# Substitutions in a minibinder against SarZ

The target was the HTH-type transcriptional regulator SarZ.

Target sequence: MNDKYIVHFMSKTKKKMIKFIQKELAENNLKEIDPSYGNILTALYESNKPLTMNEIVKKTSKDKSTITALVKKLLDLGYVKKFKSTEDNRVTFIVLTEKAEGIKETYTKISKNLNKTVYSGFSDSEKKVFLDLLKRINDNLNNI

Starting binder sequence: DPNDELFLAFAQFLGYLFFTGRGDEFMAWVRANPNVTFDDFVREFRLSPEEAARLRRLYGANFSRIVEMARAQ

The predicted pose of the binder on its target:
Amino acid sequence: MNDKYIVHFMSKTKKKMIKFIQKELAENNLKEIDPSYGNILTALYESNKPLTMNEIVKKTSKDKSTITALVKKLLDLGYVKKFKSTEDNRVTFIVLTEKAEGIKETYTKISKNLNKTVYSGFSDSEKKVFLDLLKRINDNLNNI
Amino acid sequence: DPNDELFLAFAQFLGYLFFTGRGDEFMAWVRANPNVTFDDFVREFRLSPEEAARLRRLYGANFSRIVEMARAQ
């Protein structure tokens, strides 16, 4: 593998992960959920508590306008509700609905299947080294 | 900050109600009934003694303020 093609290989790998998730969602009758919504659902499921819009932005590493649009789609589909602080009307929190609870197990299984597929054949030490190196690449880009 | 703690309790309470499918009914109920107590909530939503005891420990002291915040939505 030629090291000068890192952007190409990462882009291809991401596209394959997205296609995997899309296929799993379709097979589980969740076609209405786009993989981009999944980052927000994952953040809410993993926190096991309401999150503010700012917390979702931080956890997903997406810009606020993108998160606002995606939250609106989840609101329209009935997976979340939003509420404002009475003390600071700019602070909004997002909660999961019963509809979101109903798909939690399936959605969690899809995420686990992706991880199992991605790390197939990795030793524990190989996974640790890979994640450490990926983090270092990410950190090198923080100051741009 | 005490206001941040109250808002967190409000968010957690509504989060629980929406996750268990009672959120919309609760919001409609408090809009129609401004001065409800926690005991009124237990009766109206037919909470089991176990659920009522749990929710009272977590939210009972703040319930009137939670209702006020819910009505402001």

All structures and binding outcomes here were computed, and none was measured in an experiment.

## Step 1: Phe19 to His

Phe19, in the binder's first helix, packed against target Leu96 and Glu101. The His variant was predicted to bind far worse than the starting design, which remained the parent. It could not be placed reliably on the target; the smaller, more polar ring may have covered Leu96 poorly.

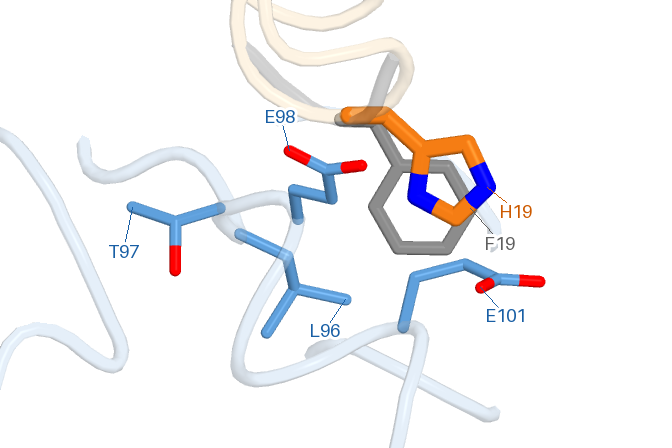
Phe19 to His on the parent's pose, with the old side chain gray, the new one orange, and target Leu96, Thr97, Glu98 and Glu101 blue. Each close-up shows one of several predicted models, with close polar atoms joined by dashes; the text follows the consensus of the predictions, so the two can differ.

## Step 2: Gln73 to Val

The binder's last residue, Gln73, lay against target Phe83 and hydrogen-bonded to the backbone of target Lys84. The computed verdict on Val was a large loss, and Gln stayed. No dependable pose emerged. Valine's side chain cannot form that hydrogen bond, a plausible cause.

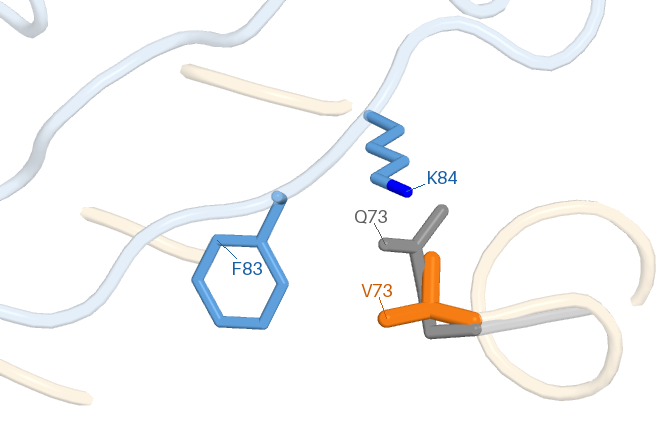
Gln73 to Val on the parent's pose, beside target Phe83 and Lys84.

## Step 3: Phe19 to Arg

Arg replaced the binder's Phe19, the ring against target Leu96 and Glu101. Predicted binding rose, and this variant became the parent. Arg kept both contacts, and binder Asn3 gained a hydrogen bond to target Glu87. Arginine's long stem probably covered the leucine while its charge suited the glutamate, although no salt bridge was seen.

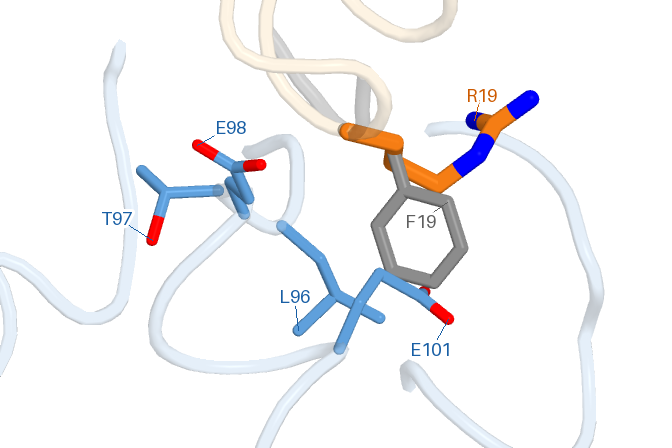
Phe19 to Arg, with target Leu96, Thr97, Glu98 and Glu101.

## Step 4: Leu14 to Met

Binder Leu14, in helix 1, rested on target Phe83. The Met variant was predicted to associate more readily than the parent and was carried forward. Met touched the same residue, so the contacts did not explain the gain; its flexible chain may have fitted the ring more closely.

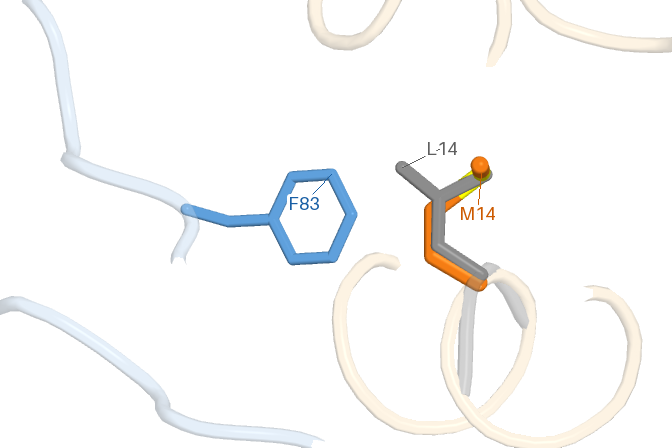
Leu14 to Met, beside target Phe83.

## Step 5: Asn3 to Ser

Asn3, near the start of binder helix 1, only grazed target Glu87 in this parent. With Ser, the modelled interface bound about as well, and Asn stayed. Ser hydrogen-bonded to Glu87, but such a bond may merely replace one with water.

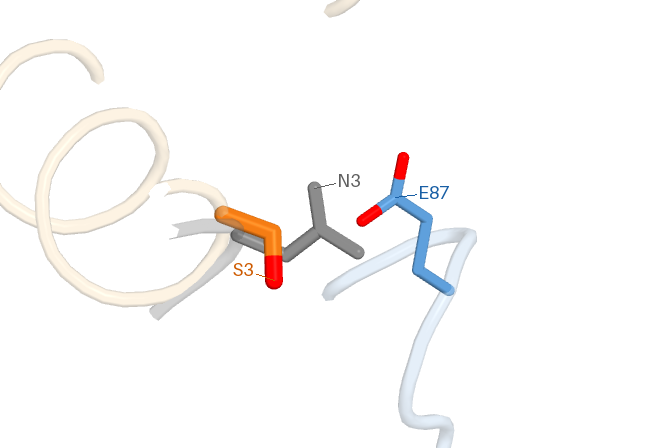
Asn3 to Ser, beside target Glu87.

## Step 6: Asp4 to Arg and Gln12 to Met

In binder helix 1, Asp4 had no steady target contact and Gln12 packed against target Pro50. The pair of substitutions gave a predicted gain, and both entered the parent. Arg4 reached target Val91, while Met12 stayed on Pro50. Arginine's reach or methionine's nonpolar match to proline could have helped, but neither was tested alone.

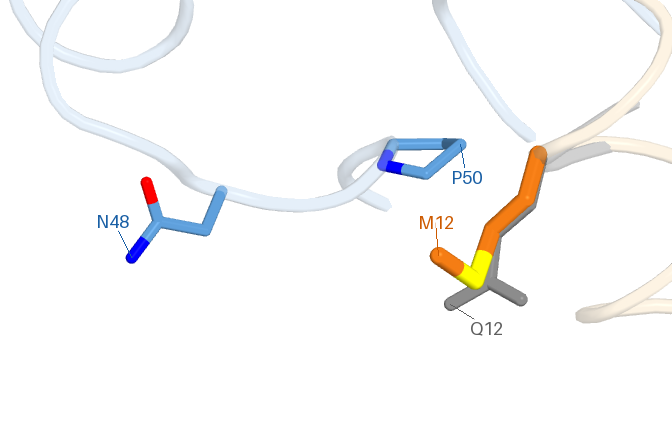
Gln12 to Met, with target Asn48 and Pro50.

## Step 7: Arg19 to His

Binder Arg19 spanned target Leu96 and Glu101. Given His, predicted binding dropped, so Arg was retained. His touched Glu101 but not Leu96, supporting the idea that this position needed enough reach and nonpolar surface to cover the leucine.

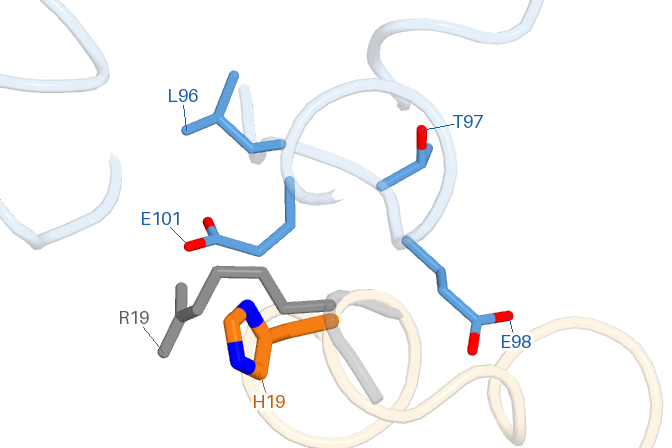
Arg19 to His, with target Leu96, Thr97, Glu98 and Glu101.

## Step 8: Met14 to Lys

Binder Met14 lay on target Phe83. The Lys variant was expected to associate far less readily than the parent and was set aside. Its placement on the target was uncertain. Lysine is also long and flexible, so the likely problem was burying a charge at a nonpolar contact.

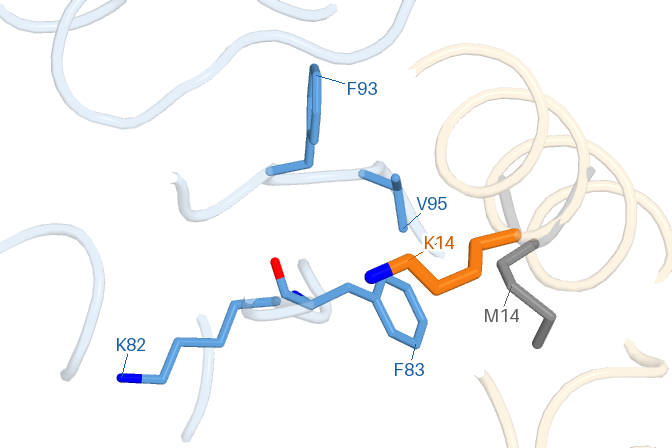
Met14 to Lys on the parent's pose, with target Lys82, Phe83, Phe93 and Val95.

## Step 9: Asn3 to Tyr and Leu8 to Val

Binder Asn3 brushed target Glu87, and Leu8, further along helix 1, packed against target Phe93. The double variant was predicted to bind much like the parent and was not adopted. Tyr3 lay against Glu87 and hydrogen-bonded to target Ser85, Val8 still reached Phe93, and binder Met12 picked up target Lys49. Either both substitutions mattered little or their effects cancelled.

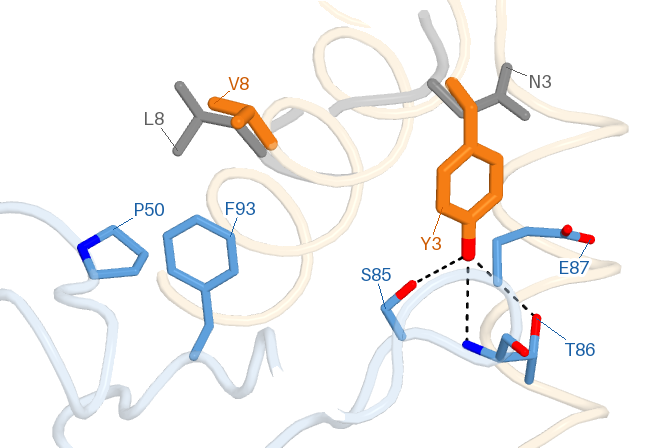
Asn3 to Tyr and Leu8 to Val, with target Pro50, Ser85, Thr86, Glu87 and Phe93.

## Step 10: Asn3 to Arg

Arg replaced binder Asn3, which made only glancing contact with target Glu87. The computed verdict was neutral, leaving the parent unchanged. Arg scarcely met Glu87 either, suggesting that an opposite charge nearby was not enough to secure an ion pair.

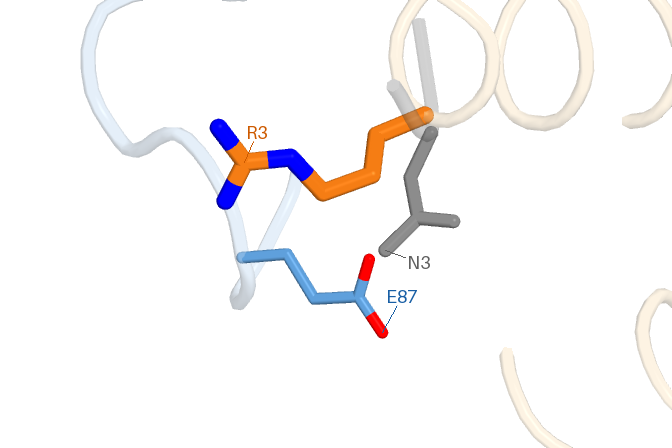
Asn3 to Arg, beside target Glu87.

## Step 11: Phe7 to Tyr and Met14 to Glu

Phe7, in binder helix 1, nestled among target Phe83, Lys84, Ser85, Val91 and Phe93, and binder Met14 also touched Phe83. With both replaced, predicted binding fell sharply, and neither substitution was kept. No reliable pose was found. A charge at position 14 was suspect, as with Lys, but burying tyrosine's hydroxyl could also have been costly.

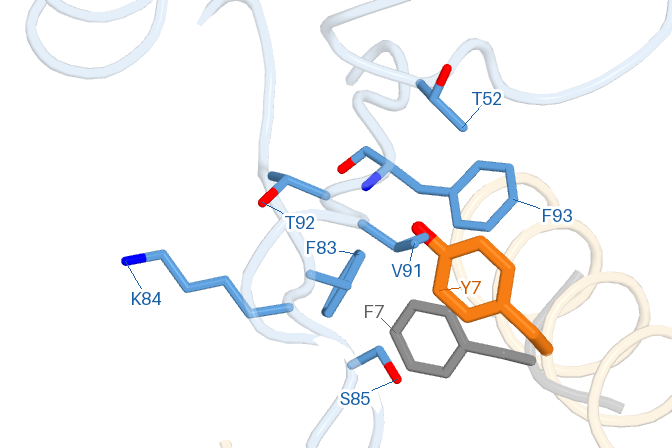
Phe7 to Tyr on the parent's pose, with target residues including Phe83, Lys84, Ser85, Val91 and Phe93.

## Step 12: Phe7 to Val and Ala72 to Gly

Binder Phe7 filled the patch around target Phe83 and Phe93, while Ala72, in binder helix 5, skimmed target Thr86. The variant was modelled as associating less readily, and the parent stood. Val7 kept only Phe93, and Gly72 had no steady contact. Binder Arg4 and Leu8 lost target Val91 and Phe93 respectively, though binder Met12 gained target Lys49. Removing the ring was the likelier cause, but glycine may also have loosened its helix.

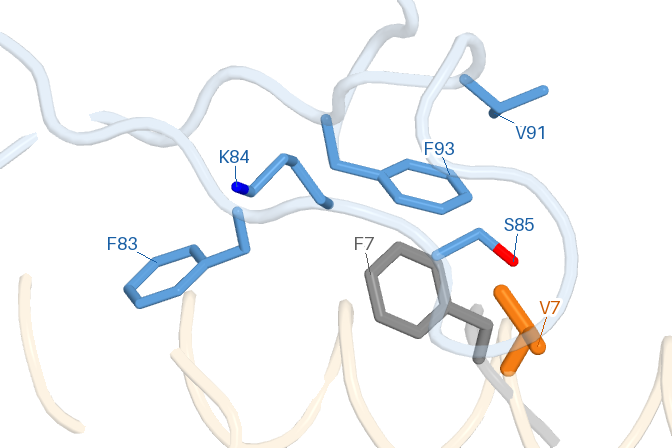
Phe7 to Val, with target Phe83, Lys84, Ser85, Val91 and Phe93.

## Step 13: Ala11 to Phe and Phe18 to Tyr

In binder helix 1, Ala11 sat against target Pro50 and Phe93. Binder Phe18 touched target Lys81, Phe83 and Thr97, and shared a backbone hydrogen bond with target Glu98. The variant was predicted to bind far worse and was dropped. Both new rings kept those contacts, and Tyr18 added target Val95. However, binder Arg4 lost target Val91, and binder Phe7 traded target Phe83 and Lys84 for Glu87. Added bulk may have shifted the helix.

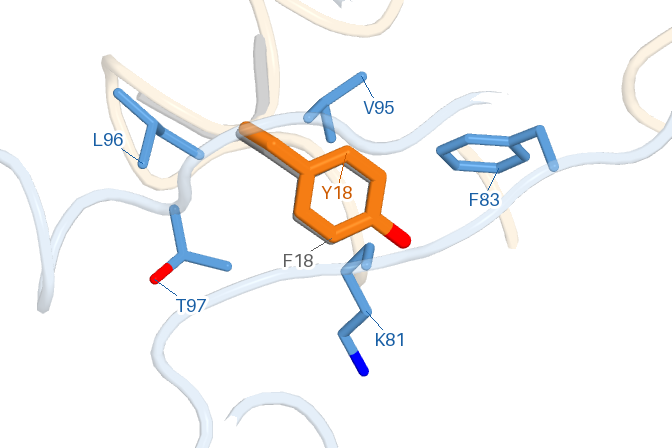
Phe18 to Tyr, with target Lys81, Phe83, Val95, Leu96 and Thr97.

## Step 14: Phe18 to Tyr and Ala72 to Lys

Binder Phe18 lay against target Lys81, Phe83 and Thr97, and binder Ala72 just reached target Thr86. The pair was computed to be neutral and was not carried forward. Tyr18 preserved the old contacts, including the backbone bond, and Lys72 settled against Thr86. Tolerance of Tyr here pointed to Phe11 as the trouble in step 13, although Phe11 was never tried alone.

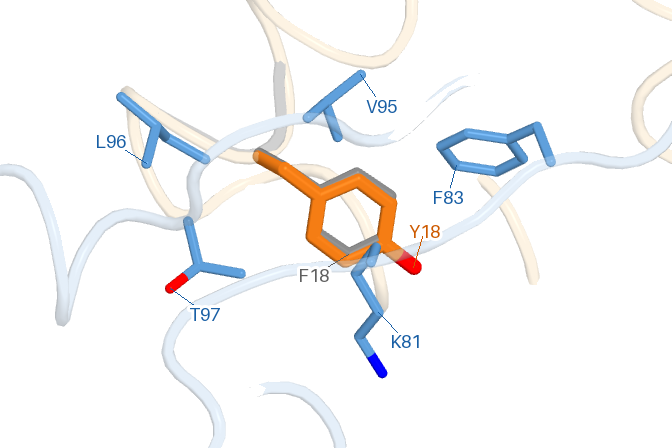
Phe18 to Tyr, beside target Lys81, Phe83, Val95, Leu96 and Thr97.

## Step 15: Phe10 to Tyr

Phe10, in binder helix 1, leaned on target Phe83. With Tyr, predicted binding dropped steeply, and Phe stayed. Tyr still touched Phe83, but binder Phe7 lost target Phe83 and Lys84, and binder Arg4 lost target Val91, while binder Met12 gained target Lys49. Accommodating one hydroxyl apparently disturbed the neighboring packing.

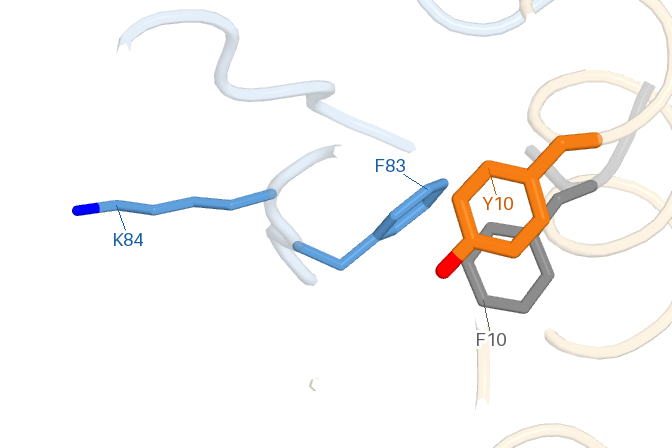
Phe10 to Tyr, with target Phe83 and Lys84.

## Step 16: Asn3 to Tyr

Binder Asn3, in marginal contact with target Glu87, was changed to Tyr alone. The variant was predicted to associate about as readily as the parent, which was retained. Tyr again packed against Glu87 and hydrogen-bonded to target Ser85, while binder Arg4 lost target Val91. Comparison with step 9 suggested that Leu8 to Val had also mattered little.

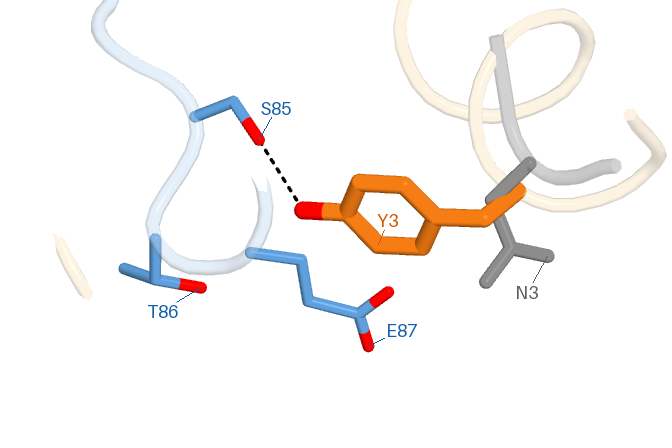
Asn3 to Tyr, with target Ser85, Thr86 and Glu87.

## Step 17: Phe18 to Leu

The ring of binder Phe18 met target Lys81, Phe83 and Thr97. The Leu variant was predicted to bind worse and was not kept. Leu held the backbone bond to target Glu98 but exchanged Thr97 for target Val95, and binder Arg19 lost target Glu101. The site seemed to prefer a broad ring to a smaller, branched side chain.

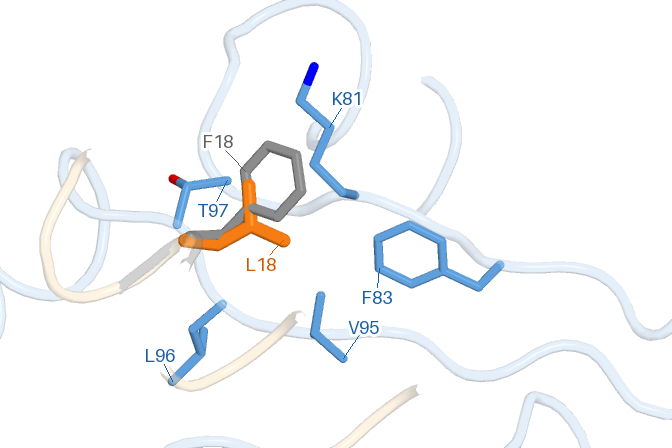
Phe18 to Leu, with target Lys81, Phe83, Val95, Leu96 and Thr97.

## Step 18: Arg19 to Asn

Binder Arg19 lay across target Leu96 and Glu101. Asn gave a computed loss, so Arg remained. Asn touched Glu101 and hydrogen-bonded to it but, like His, missed Leu96. The new bond probably could not repay the lost packing.

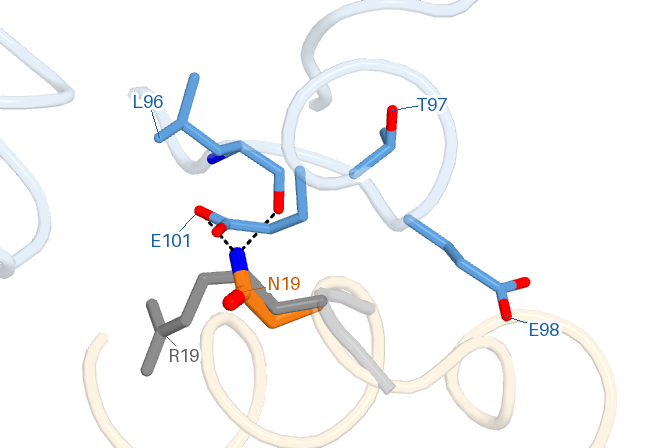
Arg19 to Asn, with target Leu96, Thr97, Glu98 and Glu101.

## Step 19: Asn3 to His

His replaced binder Asn3, which lightly touched target Glu87. Predicted binding stayed about level, and the parent was kept. His packed against Glu87 and hydrogen-bonded to it, again suggesting that contacts at this edge were worth little.

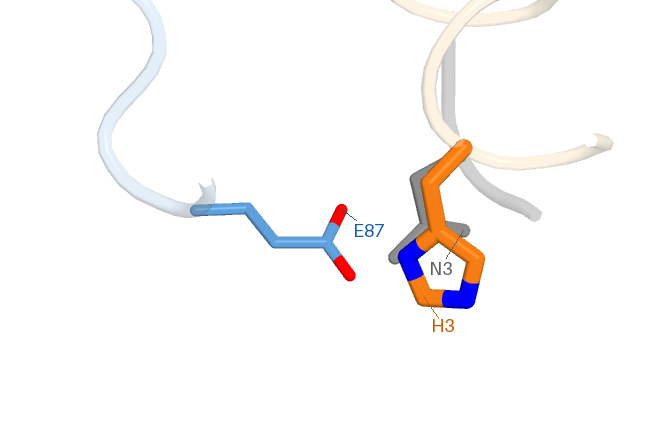
Asn3 to His, beside target Glu87.

## Asp4 to Arg, Gln12 to Met, Leu14 to Met and Phe19 to Arg together

The best design was the parent established in step 6. It was predicted to bind far better than the start, with a confidently modelled interface.

Final binder sequence: DPNRELFLAFAMFMGYLFRTGRGDEFMAWVRANPNVTFDDFVREFRLSPEEAARLRRLYGANFSRIVEMARAQ

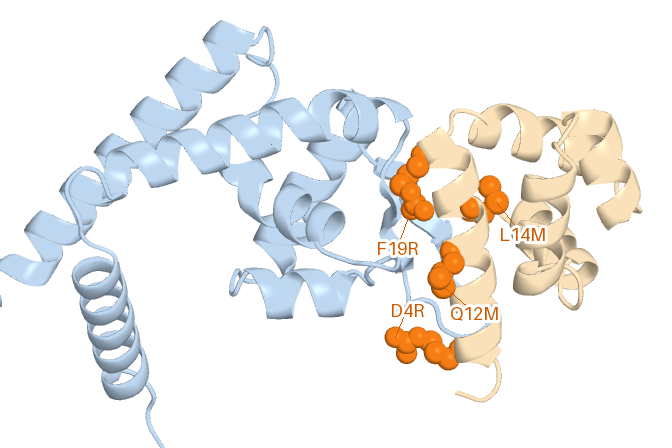
The final complex, with the target pale blue, the binder pale orange and the side chains that differ from the start as orange spheres.

The predictions favored a largely nonpolar face of binder helix 1 over target Phe83 and Phe93. On the binder, that meant Phe at positions 7 and 10, Met over Leu at 14, an aromatic ring at 18 and probably a small residue at 11. Position 19 did best with Arg, which covered target Leu96 and brought a positive charge near target Glu101. Binder Arg4 and Met12 were favored as a pair.

Outside that helix, the predictions favored binder Gln73, with its hydrogen bond to the backbone of target Lys84. Binder Asp24 formed a salt bridge with target Lys81 but was never varied. Binder position 3 accepted every residue tried, with no clear benefit from extra hydrogen bonds.

The predictions argued against a charge at binder position 14, a hydroxyl on the ring at 10, Leu at 18, His or Asn at 19, and Val at 73. On the weaker evidence of paired substitutions, they also discouraged shrinking position 7 or enlarging position 11.